# A minibinder meets a transposon-transfer assisting protein

The target is a transposon-transfer assisting protein from Stomatobaculum, possibly a single domain of it.

Target sequence: MAFSIEERTLIELYSDLESPSLEKVMQNTERNLPAIEDSELVEQLTSLLHKLSALTDADFRKIDFTDIIGY

Starting binder, 84 residues: RERTLYLGRARVGGRERNVYVVVDEDEPYYRVAVLDRGDRARIVPVEAESLREAVEEYFLAVGEDVSDAELDDVVAALRRARIR

The two are predicted to dock like this:
């Protein structure tokens, strides 16, 4: 399953909120949806949640974040 | 450790862009990312006393000029989707 830079940035930020686990990232994504009014963001988060639900924990751990640059 | 995530989408530099801010509620520490679809992501940790200052510091750090009106739009969008 391929994730865009937008999707991987969100996964990284959600992992920073609590813990870097597939279950927690999915819970945070699902919890955030009702608060969002921008239709494109809703579509993006809905798509992300759907893609995450198709992963195993092993798949999740293989996601590469090296192209997300921080200072 | 309590953290707040803000998610927004606003027009900056002539295009619609996703803006994400994570804030540590216990300390003035922000992690800010602004994304165009298909562009590189930058997650920039900044020390700031407000959401607006954090966004401004992000754009200074990445070397992008943004207007006060654009900053106001970004901050308004982020405040509509505060998440914790």
């Amino acid at each position: 399953m391929a994730f865009s830079i937008e999707e991987r940035t969100l996964i990284e930020l959600y992992s920073d909120l609590e813990s870097p686990s597939l279950e927690k990232v999915m819970q945070n994504t699902e919890r955030n949806l009702p608060a969002i009014e921008d239709s494109e963001l809703v579509e993006q988060l809905t798509s992300l949640l759907h893609k995450l639900s198709a992963l195993t924990d092993a798949d999740f751990r293989k996601i590469d974040f090296t192209d997300i640059i921080g200072y | 450790r309590e953290r707040t995530l803000y998610l927004g989408r606003a027009r900056v530099g002539g295009r619609e862009r996703n803006v994400y801010v994570v804030v540590d509620e216990d300390e003035p520490y922000y992690r800010v990312a602004v994304l165009d679809r298909g562009d590189r992501a930058r997650i920039v940790p900044v020390e700031a006393e407000s959401l607006r200052e954090a966004v401004e510091e992000y754009f200074l750090a990445v070397g992008e000029d943004v207007s006060d009106a654009e900053l106001d739009d970004v901050v308004a969008a982020l405040r509509r989707a505060r998440i914790r």

The binder lays four strands against the target's helices. On strand 1, L5 and L7 meet target Y14, L17 and L45. On strands 2 and 3, Y20, V22 and L35 cover target E6, T9, L10 and L13. Strand 4 pairs its backbone with target I69, while binder R3 and R31 form salt bridges to target D16.

Every structure and outcome here is a computational prediction, and binding has not been measured. Each candidate mutates the running best, initially this starting design.

## 1. L5H, R9Y and D39S

Binder L5 rests on target Y14 and L17, R9 lies along target D38, E40 and L41, and D39 grazes target I5. The candidate ranks worse and has no reliable placement. Losing a hydrophobic contact, or a positive charge beside acidic residues, may be responsible.

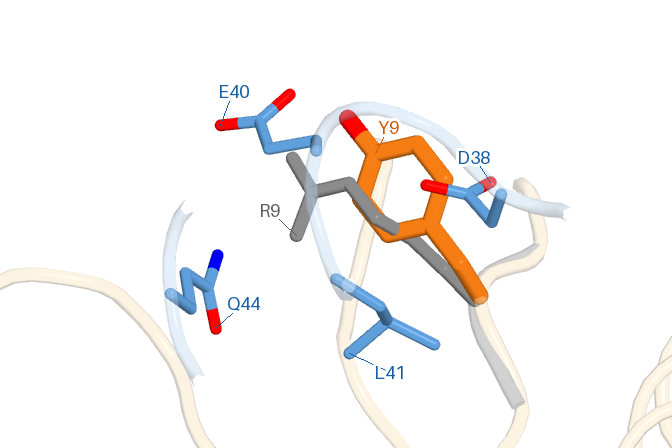
R9Y overlaid on the earlier pose near target D38, E40, L41 and Q44, with the old side chain gray, the new orange and target residues blue. Dashes in these pictures mark polar contacts in a single prediction; the text counts only contacts that most of the models share.

## 2. R42I and A81I

Binder R42 only brushes target I69, as A81 does target A35 and I36. Computed binding goes down, and the pose is uncertain. Such faint original contacts do not explain the loss.

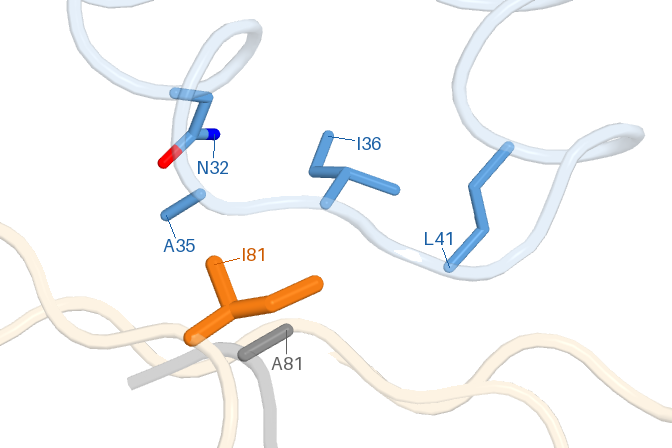
A81I beside target N32, A35, I36 and L41.

## 3. A33T and L35Y

On strand 3, A33 just reaches target T9, while L35 sits against target E6 and T9. The pair is predicted to be harmful. No dependable complex emerges, perhaps because larger side chains crowd the target helix.

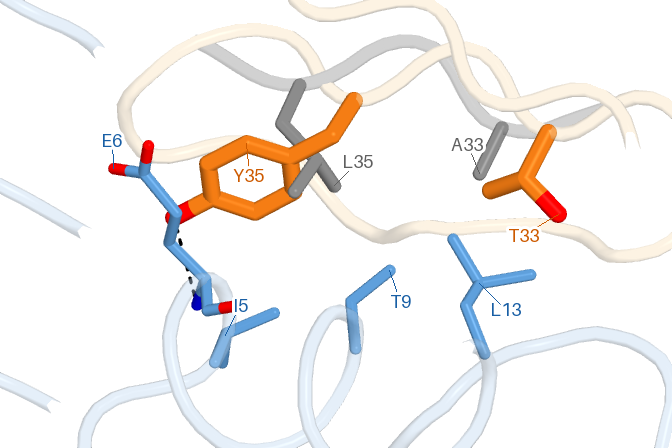
L35Y and A33T facing target I5, E6, T9 and L13.

## 4. R9L and R42F

Hydrophobic residues replace binder R9, beside target D38, E40 and L41, and R42, at the fringe of target I69. Predicted binding is weaker, with no clear pose. Removing positive charges may suit this acidic target poorly.

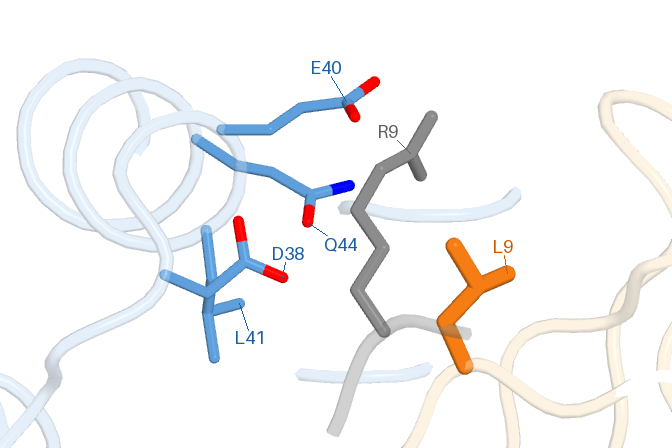
R9L near target D38, E40, L41 and Q44.

## 5. L7Y, R9K and P45V

Binder L7 touches target L45, R9 the patch around target E40, and P45 target Y71. This candidate ranks better and becomes the running best.

The pose shifts. Binder Y7 lies against target D38 and L41, K9 forms a salt bridge with target E40, and V45 makes a backbone hydrogen bond to target Y71. Valine has the backbone NH that proline lacks, which may extend strand pairing, although no mutation can be credited alone.

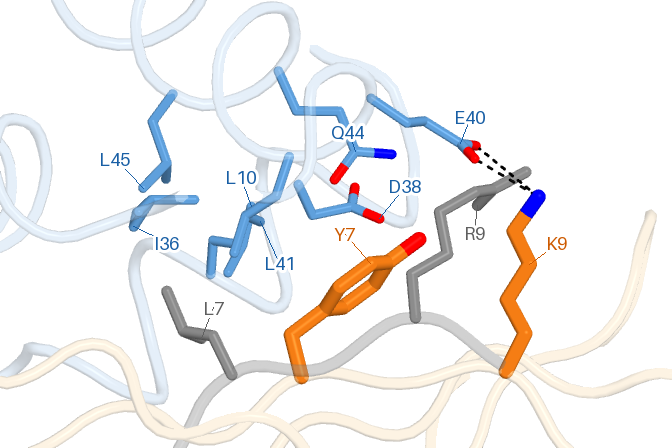
L7Y and R9K among target I36, D38, E40, L41 and L45.

## 6. Y7E, Y20N and V22N

Binder Y7 contacts target D38 and L41. Y20 covers target L10 and L13 and hydrogen-bonds to Q44, and V22 also meets target L13. Computed binding goes down sharply, leaving no credible pose. The asparagines probably cover the leucines poorly, and glutamate may repel target D38.

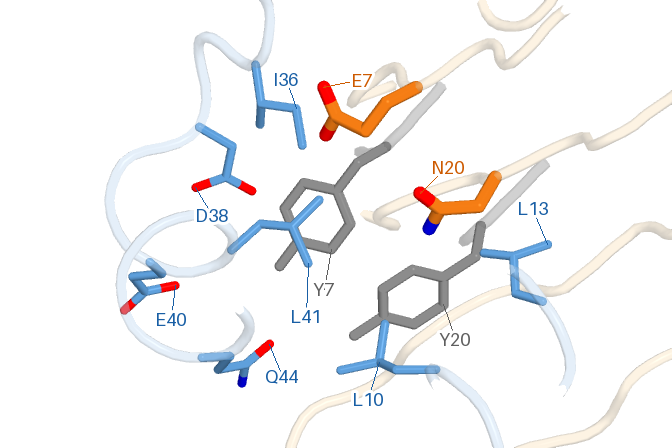
Y7E and Y20N near target L10, L13, D38, L41 and Q44.

## 7. I43S and V62A

Binder I43 nestles among target T9, E12, L13 and I68, its backbone paired with I69 and Y71. Binder V62 also touches Y71. The candidate ranks far worse and cannot be placed reliably. Smaller side chains likely leave gaps where the target's helix and strand meet.

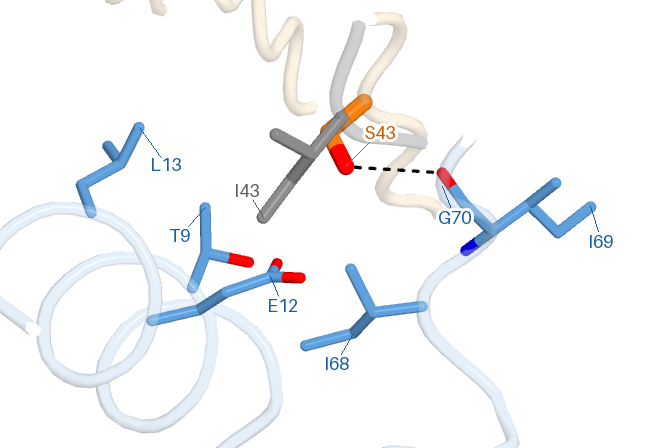
I43S amid target T9, E12, L13 and I68.

## 8. A41F and V44P

On strand 4, A41 fits against target I5 and I68 and pairs with D67 and I69, while V44 touches target Y71. The mutations are computed to be highly unfavorable, and the pose is unresolved. Proline may distort the pairing strand, and phenylalanine may crowd it.

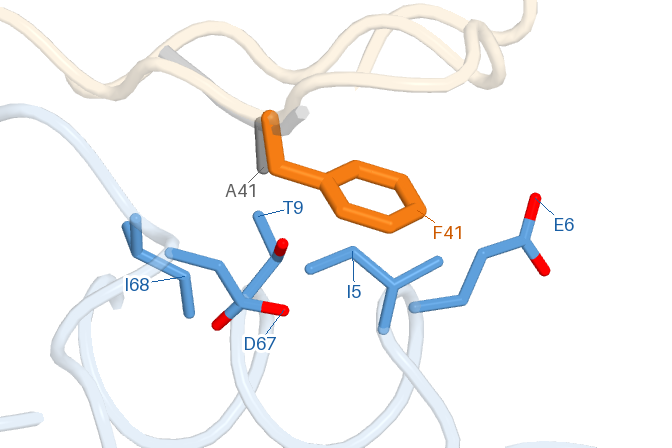
A41F overlaid on the earlier pose near target I5, E6, T9, D67 and I68.

## 9. R3F, L35Q and R42L

Binder R3 hydrogen-bonds to the backbone of target Y14 and S15 and pairs with the charge of D16. L35 contacts target E6 and T9, and R42 hydrogen-bonds to target Y71. Predicted binding is weaker. Binder Q35 gains a hydrogen bond to target T9, but F3 and L42 only skim the surface, suggesting that the arginines' polar contacts are missed.

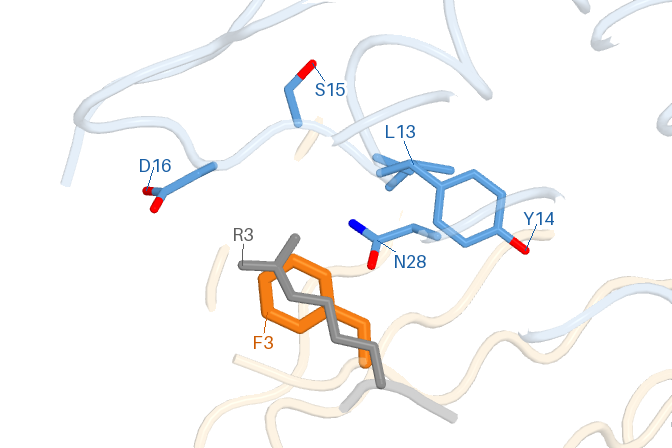
R3F beside target Y14, S15, D16 and N28.

## 10. R3K and R31K

Binder R3 engages target Y14, S15, D16 and N32, and R31 leans on target L13. Computed binding goes up, so both lysines are carried forward.

K3 keeps the salt bridge to target D16 and lies against Y14 and N28. K31 hydrogen-bonds to the backbone of target E12 and S15 and touches L13 and L17. Lysine's slimmer tip may fit this region better while preserving the charge.

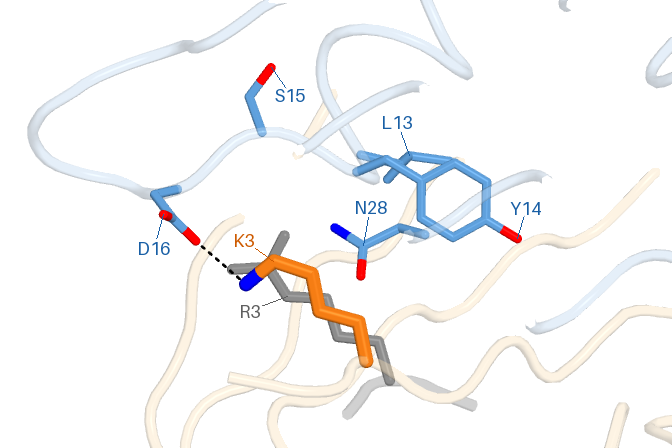
R3K beside target Y14, S15, D16 and N28.

## 11. K3R, K31T and L35W

Binder K3 pairs with target D16, K31 bonds to the backbone of target E12 and S15, and L35 meets target E6 and T9. The result ranks far worse, with no trustworthy pose. Since earlier designs accommodate R3, the short threonine or bulky tryptophan is the likelier cause.

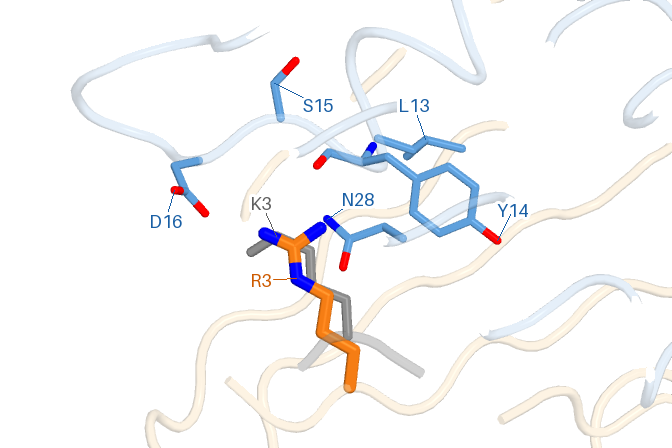
K3R overlaid on the earlier pose near target Y14, S15, D16 and N28.

## 12. E2Y, L35M and V44L

Binder E2 touches target R31, L35 target E6 and T9, and V44 target Y71. The combination is computed to be unfavorable. Each new side chain keeps the same partners, and contacts elsewhere are both gained and lost, so the cause is unclear.

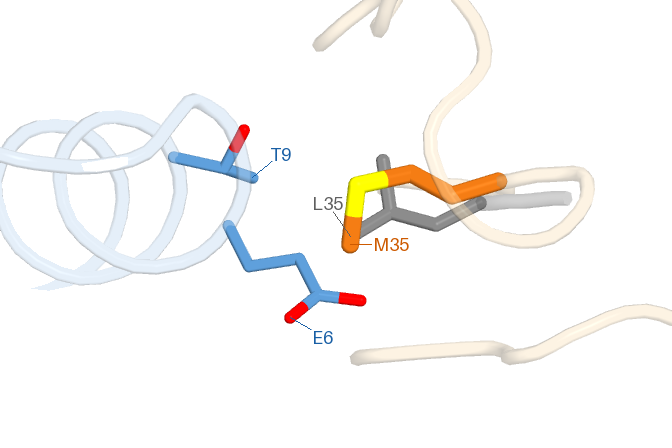
L35M against target E6 and T9.

## 13. R1G and A81S

Binder R1 hardly reaches target N28, and A81 rests on target N32 and I36. The pair is predicted to be helpful and joins the running best.

G1 has no lasting contact, whereas S81 forms a backbone hydrogen bond with target E37. Binder L5 also gains packing against target L10, L41 and L45. The new bond does not involve serine's hydroxyl, so the benefit may come from a subtle reseating.

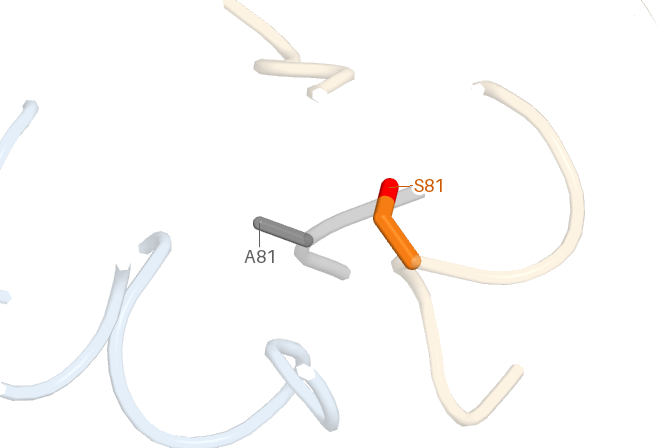
A81S with the old binder overlaid on the new pose and no target residue close enough to draw.

## 14. Y20N, Y29R and L35H

Binder Y20 covers target L10 and L13 and bonds to Q44. Y29 has no stable partner, and L35 touches target I5 and E6. Predicted binding is much weaker, and no firm pose is found. As in candidate 6, losing the ring at position 20 is a plausible cause, but it is not isolated.

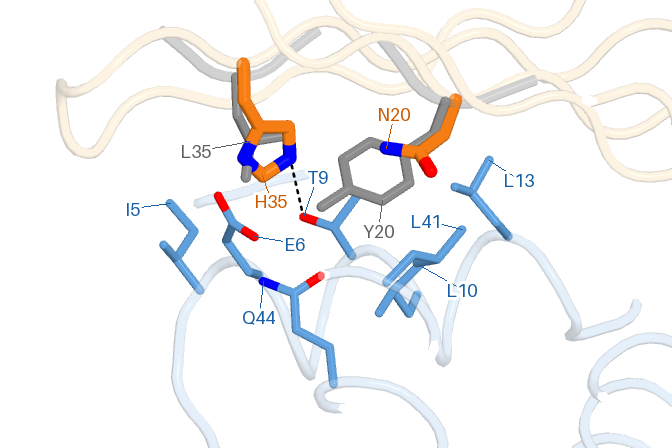
Y20N and L35H near target I5, E6, L10, L13 and Q44.

## 15. E27A, A41F and V45S

Binder E27 makes no persistent contact, A41 touches target I5 and pairs with D67 and I69, and V45 meets target L17. The candidate ranks worse. F41 reaches target E6 and T9 but loses the backbone bond to D67, while S45 merely grazes target Y71. The ring's added packing apparently fails to repay these losses.

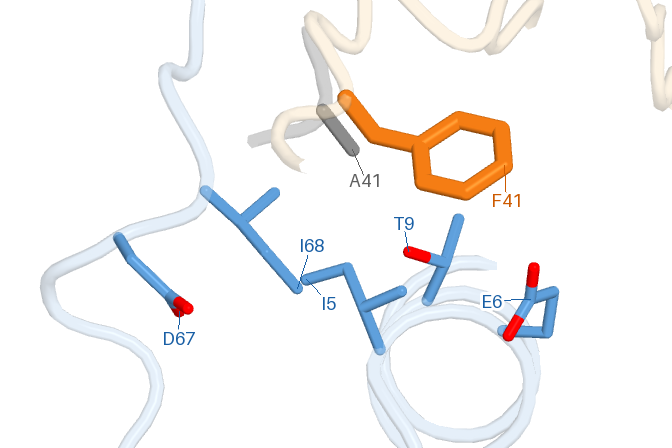
A41F among target I5, E6, T9, D67 and I68.

## 16. K3M, L5I and Y58F

Binder K3 contacts target Y14, N28 and D16, and L5 contacts target L10, Y14, L41 and L45. Y58 has no regular target partner. Predicted binding is stronger, and all three mutations are kept.

M3 stays against target Y14 and N28 without the D16 salt bridge, and binder I5 meets target Y14, N32 and L41. Both retain hydrogen bonds from their backbones to target N32, and binder S81 adds a backbone bond to target D38. Isoleucine's preference for strands may steady this edge, though its contribution is not separated here.

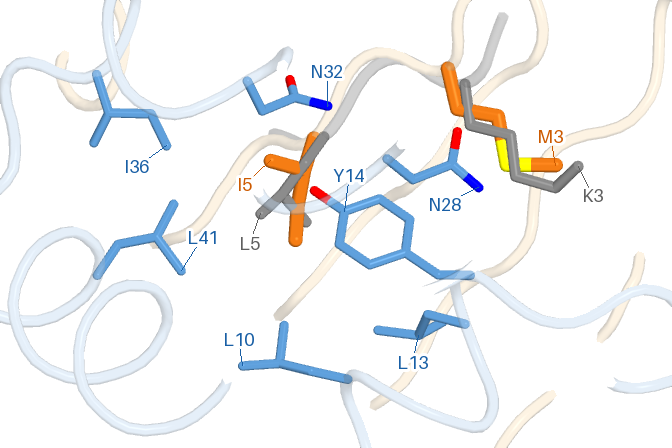
L5I and K3M near target Y14, N28, N32 and L41.

## 17. A33L, L35R and A61L

Binder A33 touches target L13, L35 spans target I5, E6 and T9, and A61 brushes target Y71. The set is predicted to be very harmful. R35 gains a salt bridge to target E6, but L33 meets target T9 instead of L13, and binder A41 and I43 each lose some packing. Extra bulk may push the sheet away from the helix.

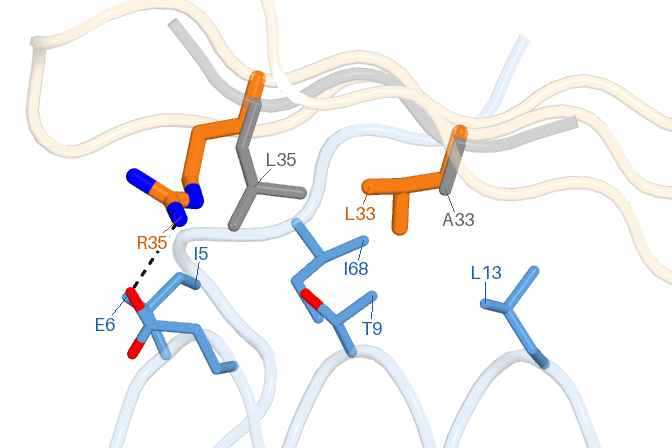
L35R and A33L facing target I5, E6, T9 and L13.

## 18. I5L, K9R and S81A

Binder I5 contacts target Y14, N32 and L41, K9 pairs with target E40, and S81 bonds to the backbone of target E37 and D38. Restoring the starting residues ranks far worse. Yet L5 adds target L10 and L45, R9 adds a salt bridge to target D38, and A81 keeps the backbone bonds. These contacts do not account for the drop.

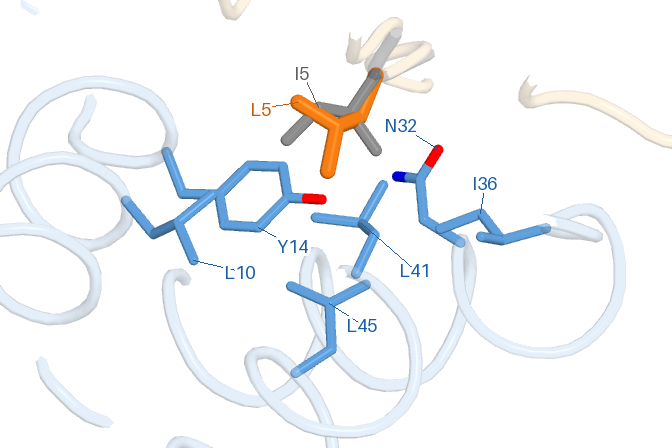
I5L among target L10, Y14, N32, L41 and L45.

## What the predictions favor

Candidate 16 is the best overall and ranks far better than the start, with a confidently predicted interface. It carries R1G, R3M, L5I, L7Y, R9K, R31K, P45V, Y58F and A81S.

Final sequence: GEMTIYYGKARVGGRERNVYVVVDEDEPYYKVAVLDRGDRARIVVVEAESLREAVEEFFLAVGEDVSDAELDDVVAALRRSRIR

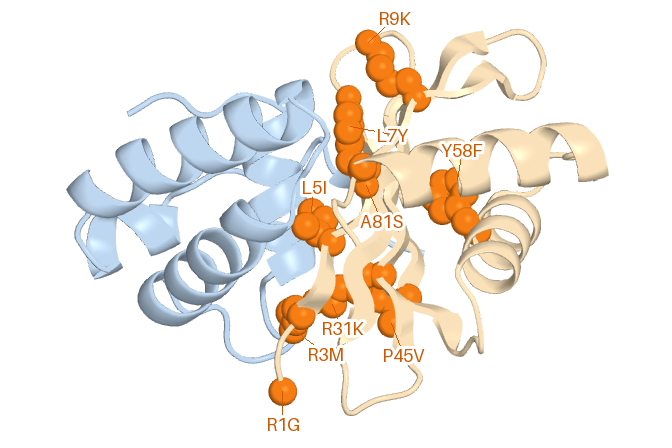
The final complex, with the target pale blue, the binder pale orange and side chains that differ from the start as orange spheres.

The predictions favor a sheet with a hydrophobic center: binder Y20 and V22 over target L10, L13 and Y14, and binder I43 against target I68. Backbone hydrogen bonds secure the margins, joining binder 41 and 43 to target D67, I69 and Y71, and binder 81 and 83 to target A35, E37 and D38.

Along strand 1, the favored combination is methionine at 3 and isoleucine at 5 against target Y14, followed by tyrosine at 7 and lysine at 9 beside target E40. It is accompanied by lysine at 31, reaching the target backbone, valine at 45 and serine at 81.

Because mutations come in groups, preferences at single positions remain inferences. The predictions favor keeping binder 33 and 41 small and 35 as leucine, since every candidate that changes them ranks worse. They also argue against small polar residues at 20, 22 or 43, against proline in the pairing strand, and against judging a design by its added contacts alone.